# Side-chain requirements of a minibinder against a MIP18 family-like protein

The target is a MIP18 family-like domain-containing protein from Chloroflexota. Its binding site consists mostly of loops, which present aliphatic and aromatic side chains alongside acidic residues and accessible backbone groups.

Target sequence: MTETNNRTPLSEEAVREALRQVVDPEIGMDVVALGLIRELILEPDRSHVKMLLTTPFCPYGPQLLEQVRLTVQDVTGVPTTIEFSPELWDPSMIEEGAAQDWGLFY

The starting design is a helical minibinder of 87 residues: PSLLERYYRRLLRELDRVTARMDPESPNGKFVIEMHRNLRSRRRQRAARSGTIDRRKLRVKLRLLIRFVGDPRARRMFAEFDRVLAQ

Computed backbone of the complex, before any changes:
């Protein structure tokens, strides 16, 4: 009856671009640059996110996950769920272009 | 030398020490060795001496080093320098 979603489904790339506004407060780099966003499921009526943390004992972990969930929900206009991935973070997950942008290489 | 330059020299010395002990084929070793090469470049050493170094980017590098380097002395030095850069 009442329309629940007027937005065209966004591409994964577009959602990842929106997520660049979410910064890991321990590192100071965005969650996409750090490779923390492991899976995005984008459906017309819901979204789901699987993400890592740079350390399993991050005191900001719950807040960071909630910030990611809300960002995806806001940009997609649909209910969004999030789960913590048990995968361990390592430096190879840092986005190649982000390494250049932050001057991590030459 | 300025406070920044003194800390930068300490950073390079600590990285010399820890990278000599790291496995260059491990993900942590590869990253820290590349970061060390980046930080010791002539361009970045000149920026540290002249006080024109990008403090925000340097702080991120220090925080990443803290994640990848296990050596307690090095980790304390990186954290101390990060605090200096916050001032």

Binder helix 2 lies against target Pro91, Ile94 and the stretch from Gly103 to Phe105. Helix 4 meets target Glu26 to Met29, Trp89, Pro91 and Asp101 to Leu104. All structures and outcomes here come from prediction, and none from measurement. Each candidate is made from, and compared with, the best design so far, called the parent.

## Phe31Ser

Phe31, on binder helix 2, rests against target Pro91, Ile94 and Leu104. With serine in its place, the candidate underperforms severely in silico and has no reliable bound arrangement. A small polar side chain probably leaves this hydrophobic patch uncovered.

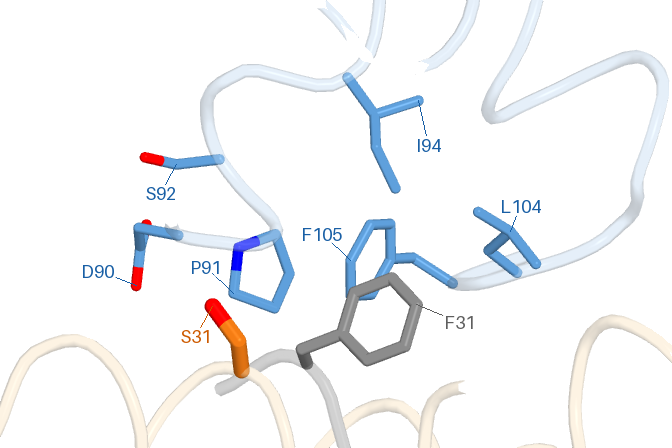
Phe31Ser near target Pro91, Ile94, Leu104 and Phe105, with the old side chain gray, the new one orange and target residues blue. Here and below, any dashes link polar atoms that lie close in one sampled model; some don't hold up in repeat predictions, and the text doesn't count them.

## Val60Phe and Arg63Leu

Both mutations fall on helix 4, where Val60 contacts target Gly28, Met29 and Trp102, and Arg63 lies against target Ile27. The modelled interface deteriorates sharply, and the binder cannot be placed with confidence. Phenylalanine may be too large for the valine's space, although the loss of arginine could also contribute.

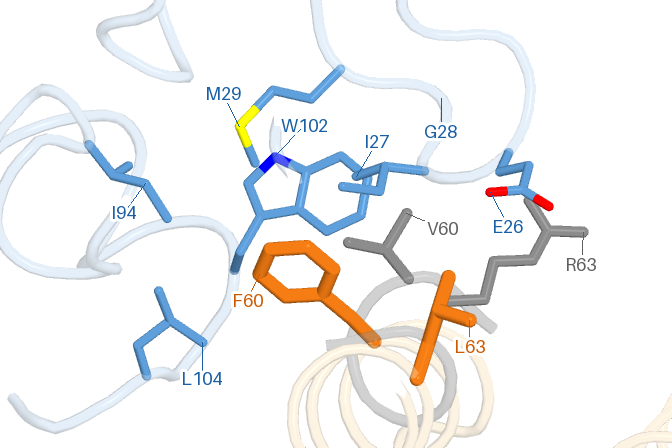
Val60Phe and Arg63Leu beside target Ile27, Gly28, Met29 and Trp102.

## Asn38Lys

Binder Asn38 hydrogen-bonds to the backbone of target Gly103 and touches Leu104 and Phe105. The lysine candidate performs about as well as the parent in silico. Lys38 bonds to the backbone of target Phe105 and contacts Phe105 and Tyr106, while binder Met35 loses target Leu104. One set of interactions seems to replace another of similar value, and the mutation is not kept.

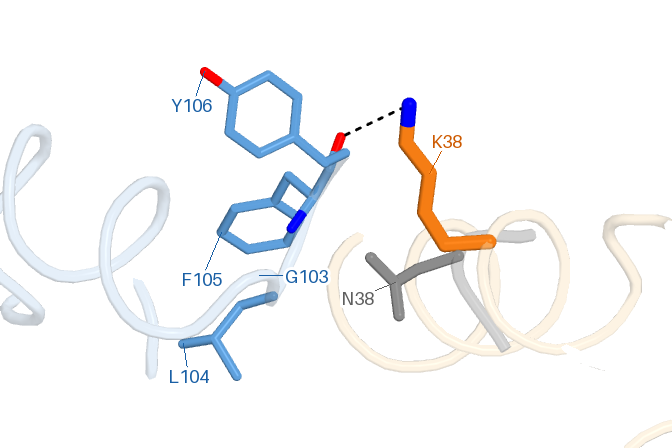
Asn38Lys alongside target Gly103, Leu104, Phe105 and Tyr106.

## Phe31Tyr and Leu64Arg

This candidate adds a hydroxyl to the ring covering target Pro91, Ile94 and Leu104, and replaces the leucine that touches target Ile27 and Leu104. It underperforms by a wide margin in silico, yielding no dependable complex. Burying arginine's charge between aliphatic residues is a plausible cause, but the tyrosine's share cannot be separated.

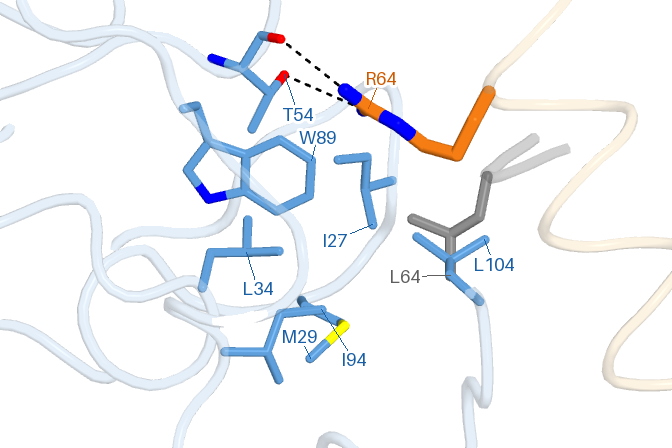
Leu64Arg among target Ile27, Met29, Trp89, Ile94 and Leu104.

## Val60Ala

Alanine trims the valine seated against target Gly28, Met29 and Trp102. The modelled interface deteriorates, and the binder's placement becomes uncertain. Valine's two methyl groups probably fill space that alanine cannot reach.

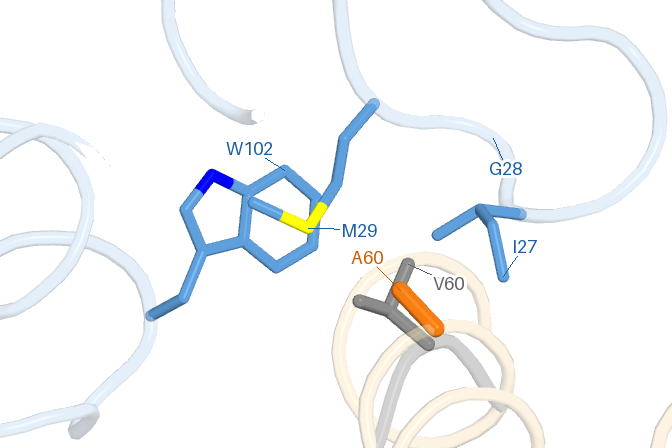
Val60Ala with target Ile27, Gly28, Met29 and Trp102.

## Phe68His

On helix 4, Phe68 leans on target Trp89 and Pro91. Histidine here underperforms in silico, with no trustworthy contacts to inspect. Its ring is more polar than phenylalanine's and is probably less suited to burial against these nonpolar surfaces.

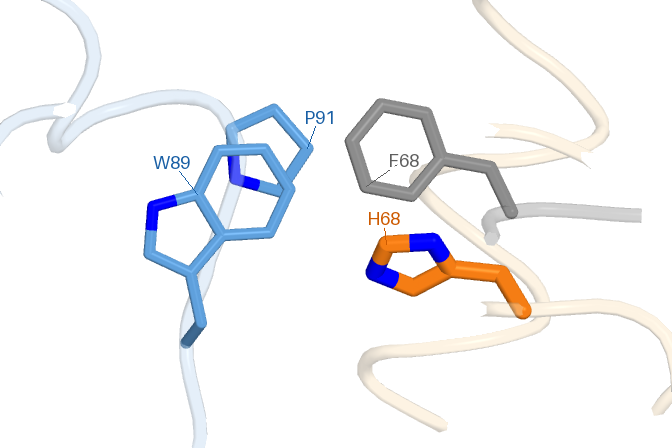
Phe68His next to target Trp89 and Pro91.

## Phe31Leu

Leucine offers an aliphatic alternative to the ring lying on target Pro91, Ile94 and Leu104. The modelled interface deteriorates, leaving the complex poorly defined. Hydrophobicity alone appears insufficient at this position, where the breadth and flatness of phenylalanine may matter.

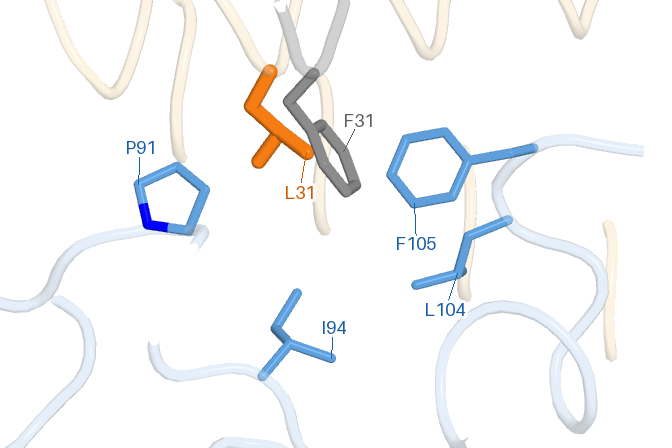
Phe31Leu facing target Pro91, Ile94, Leu104 and Phe105.

## Arg63Met and Arg67Ile

Both binder arginines touch target Ile27, and Arg67 also contacts target Trp89 and forms a salt bridge with Glu26. Replacing them with hydrophobic residues gives a candidate that underperforms in silico and lacks a convincing bound geometry. Loss of the salt bridge is a likely factor, though the two mutations are confounded.

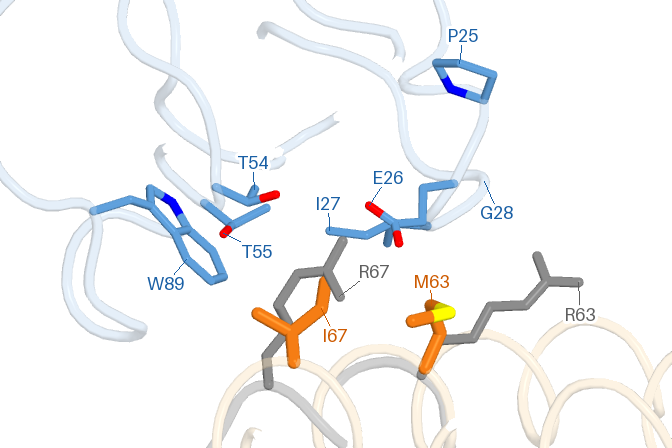
Arg63Met and Arg67Ile near target Glu26, Ile27 and Trp89.

## Arg63Met and Arg67Glu

Methionine again replaces the arginine on target Ile27, while the partner of target Glu26 becomes glutamate. The modelled interface deteriorates greatly, and no reliable complex emerges. Only position 67 differs from the preceding candidate, so the larger setback suggests repulsion between the new carboxylate and Glu26.

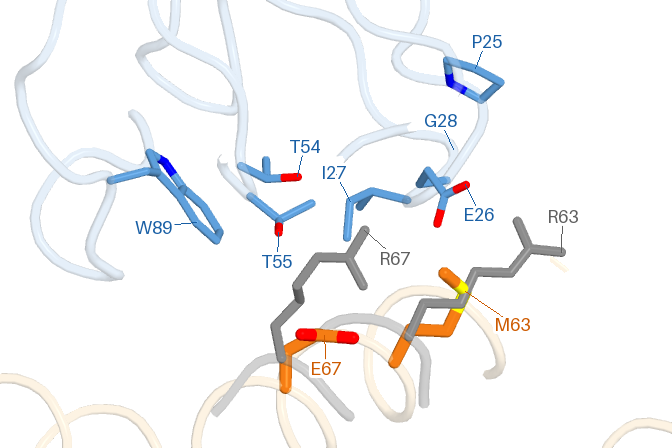
Arg63Met and Arg67Glu, laid onto the parent's pose, near target Glu26, Ile27 and Trp89.

## Arg67Gln

Here Arg67 alone changes, putting a neutral amide in the position that meets target Glu26, Ile27 and Trp89. The candidate underperforms in silico, and its contacts cannot be assigned securely. Glutamine can form hydrogen bonds, so what is missing is probably arginine's charge, its reach or both.

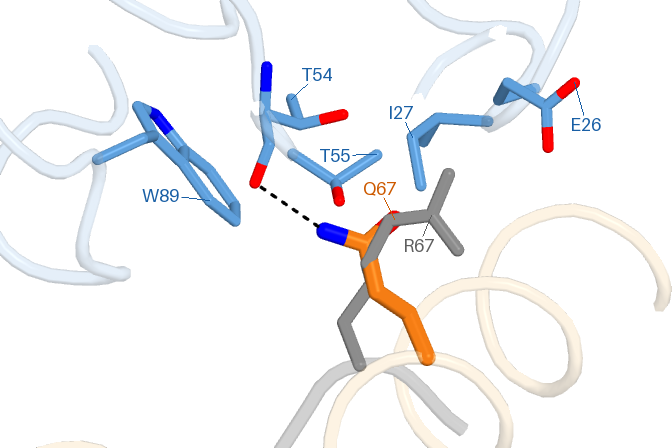
Arg67Gln with target Glu26, Ile27, Thr54, Thr55 and Trp89.

## Lys61Ser

Lys61, on helix 4, hydrogen-bonds to the backbone of target Gly103 and lies along Leu104. When it is shortened to serine, the modelled interface improves. Ser61 only grazes Leu104, but binder Arg44 now bonds to the Gly103 backbone, and binder Pro27 gains contact with target Asp90. Removing the long lysine may let the binder settle differently while another donor serves Gly103. This candidate becomes the parent.

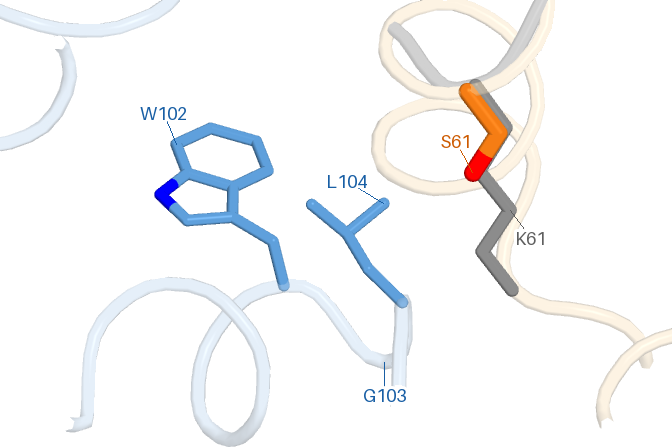
Lys61Ser beside target Trp102, Gly103 and Leu104.

## Leu39Phe

Leu39, on helix 2, makes no consistent contact with the target. The phenylalanine candidate underperforms heavily in silico and has no well-defined binding mode. Interface contacts do not explain this result; the larger ring might disturb packing within the binder.

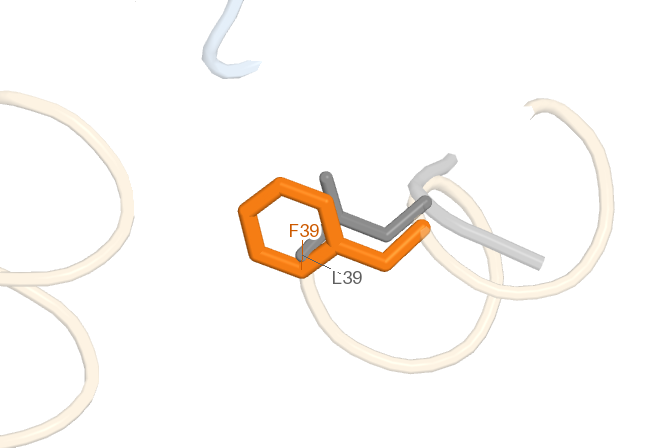
Leu39Phe in the binder, with no target residue close enough to be drawn.

## Phe31Trp and Lys57Arg

In the current parent, Phe31 touches target Pro91, Ile94 and Phe105, while Lys57 bonds to the backbone of target Asp101 and rests on Trp102. With both enlarged, the modelled interface deteriorates sharply.

Arg57 preserves the lysine's contacts, whereas Trp31 exchanges target Ile94 for Ser92. Binder Arg67 gains a hydrogen bond to target Thr54, but binder Pro27, Met35 and Arg44 lose their respective interactions with target Asp90, Leu104 and Gly103. The bulky indole may displace helix 2, although a cost from Lys57Arg cannot be excluded.

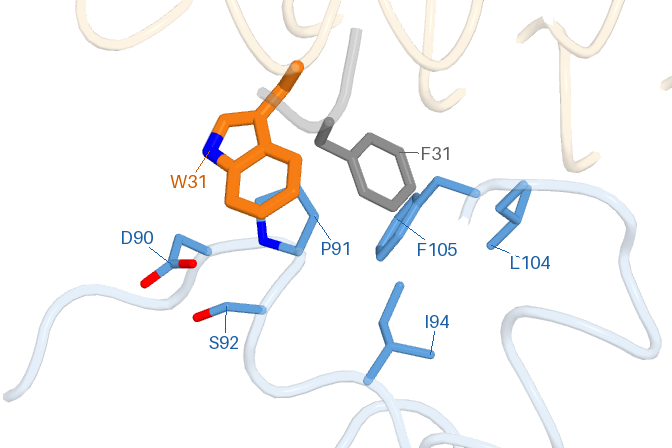
Phe31Trp near target Pro91, Ser92, Ile94 and Phe105.

## Arg43Lys and Arg44Lys

On helix 3, Arg43 brushes target Tyr106 and Arg44 bonds to the backbone of target Gly103. With lysine at both positions, the candidate outperforms the parent in silico.

Lys43 has no persistent target contact, and Lys44 only just reaches Gly103. Elsewhere, binder Asn28 gains contact with target Pro91, and binder Met35 shifts from target Leu104 to Phe105. The benefit may therefore come indirectly, through the seating of helix 2, and cannot be assigned to either mutation alone. Both join Lys61Ser in the new parent.

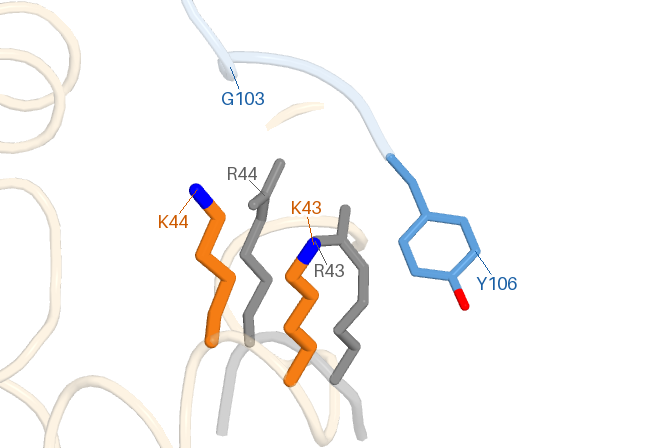
Arg43Lys and Arg44Lys with target Gly103 and Tyr106.

## Val60Asp and Arg67Val

Val60 now sits against target Ile27, Gly28, Met29 and Trp102, and Arg67 still pairs with target Glu26 while touching Ile27 and Trp89. The double mutant underperforms drastically in silico, without a credible bound arrangement. Both changes are plausibly costly, since one puts a carboxylate in a nonpolar setting and the other removes a salt bridge.

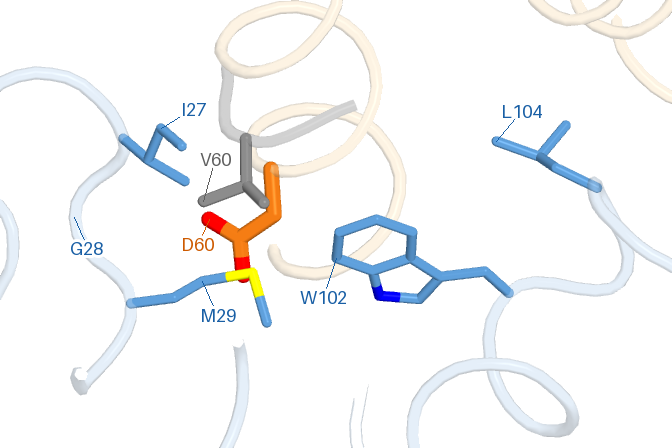
Val60Asp among target Ile27, Gly28, Met29 and Trp102.

## Arg67Asp

Aspartate reverses the charge of the residue that engages target Glu26, Ile27 and Trp89. The modelled interface deteriorates severely, and the binder's position is unresolved. As with glutamate, repulsion from Glu26 probably compounds the loss of the salt bridge.

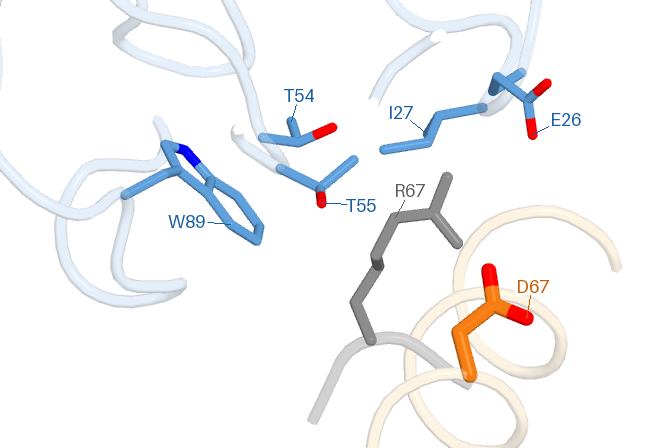
Arg67Asp near target Glu26, Ile27, Thr54 and Trp89.

## Arg56Met

Arg56, on helix 4, lies against target Trp102. Methionine leaves the modelled interface essentially unchanged in quality, even though it only skims that tryptophan. Neither the charge nor the close contact seems to contribute much here, and the parent is retained.

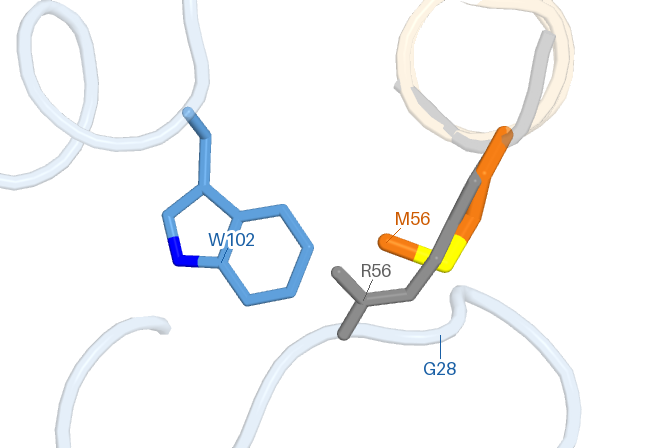
Arg56Met beside target Gly28 and Trp102.

## Phe68Leu

Leucine replaces the ring that contacts target Trp89 and Pro91. The candidate outperforms the parent in silico, and the mutation is kept.

Leu68 touches the same two residues. Neighbouring binder Arg67 gains a hydrogen bond to target Thr54 and contact with Thr55, while leaving Ile27. Binder Asn28 loses target Pro91, and binder Arg63 loses a hydrogen bond to the target Ile27 backbone. Set beside the histidine result, this suggests that position 68 needs nonpolar character more than aromaticity, and that leucine may give Arg67 room to reposition.

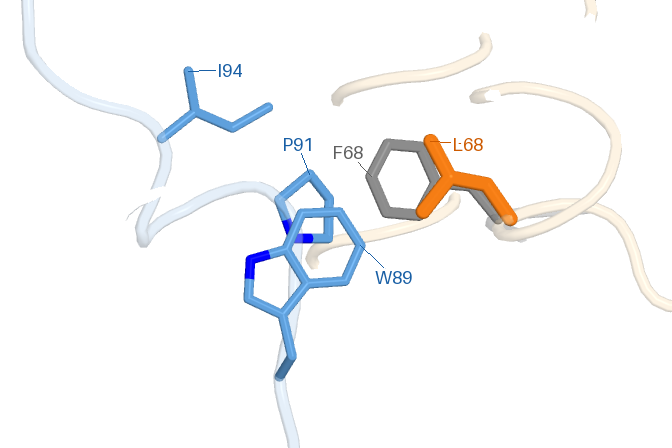
Phe68Leu facing target Trp89, Pro91 and Ile94.

## The design combining Arg43Lys, Arg44Lys, Lys61Ser and Phe68Leu

The best design carries these four mutations and greatly outperforms the starting design in silico.

Its sequence is: PSLLERYYRRLLRELDRVTARMDPESPNGKFVIEMHRNLRSRKKQRAARSGTIDRRKLRVSLRLLIRLVGDPRARRMFAEFDRVLAQ

Its interface is predicted with confidence. In this complex, binder Lys44 hydrogen-bonds to the backbone of target Gly103, and binder Asn38 to that of both Gly103 and Leu104. Binder Glu34 and Met35 lie on target Phe105, while binder Arg37 and Ser41 meet target Tyr106.

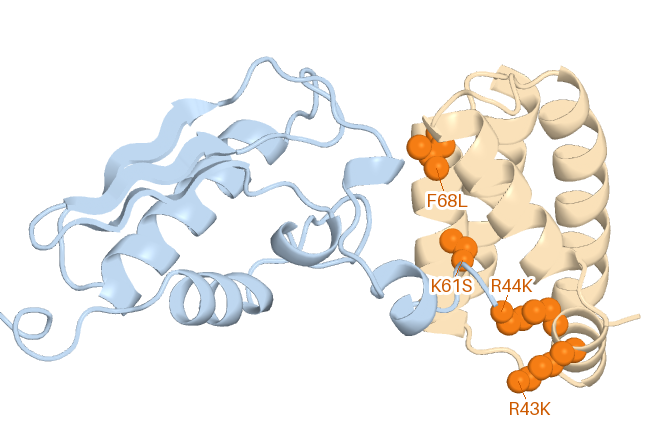
The whole final complex, with the target pale blue, the binder pale orange and side chains that differ from the start shown as orange spheres.

## What the target wants from a binder

The predictions favor a closely fitted hydrophobic centre. Binder position 31 does best with phenylalanine over target Pro91, Ile94, Leu104 and Phe105, and position 60 with valine against target Gly28, Met29 and Trp102. Leucine is preferred at 68, on target Trp89 and Pro91. Leucine also appears suited to 64, between target Ile27 and Leu104, although that position is tested only in a double mutant.

Around this centre, the predictions favor arginine at 67, paired with target Glu26. The best design also holds the target backbone between Asp101 and Leu104 through hydrogen-bond donors at 38, 44 and 57. Serine is preferred to lysine at 61, and a pair of lysines to arginines at 43 and 44, while lysine at 38 and methionine at 56 are tolerated.

The changes to avoid, on this computed evidence, are smaller side chains at 31 or 60, histidine at 68, neutral or especially acidic replacements at 67, and phenylalanine at 39, despite that position's lack of steady target contact. Paired mutations also argue, less firmly, against extra bulk at 31 or 60 and against charge at 60 or 64.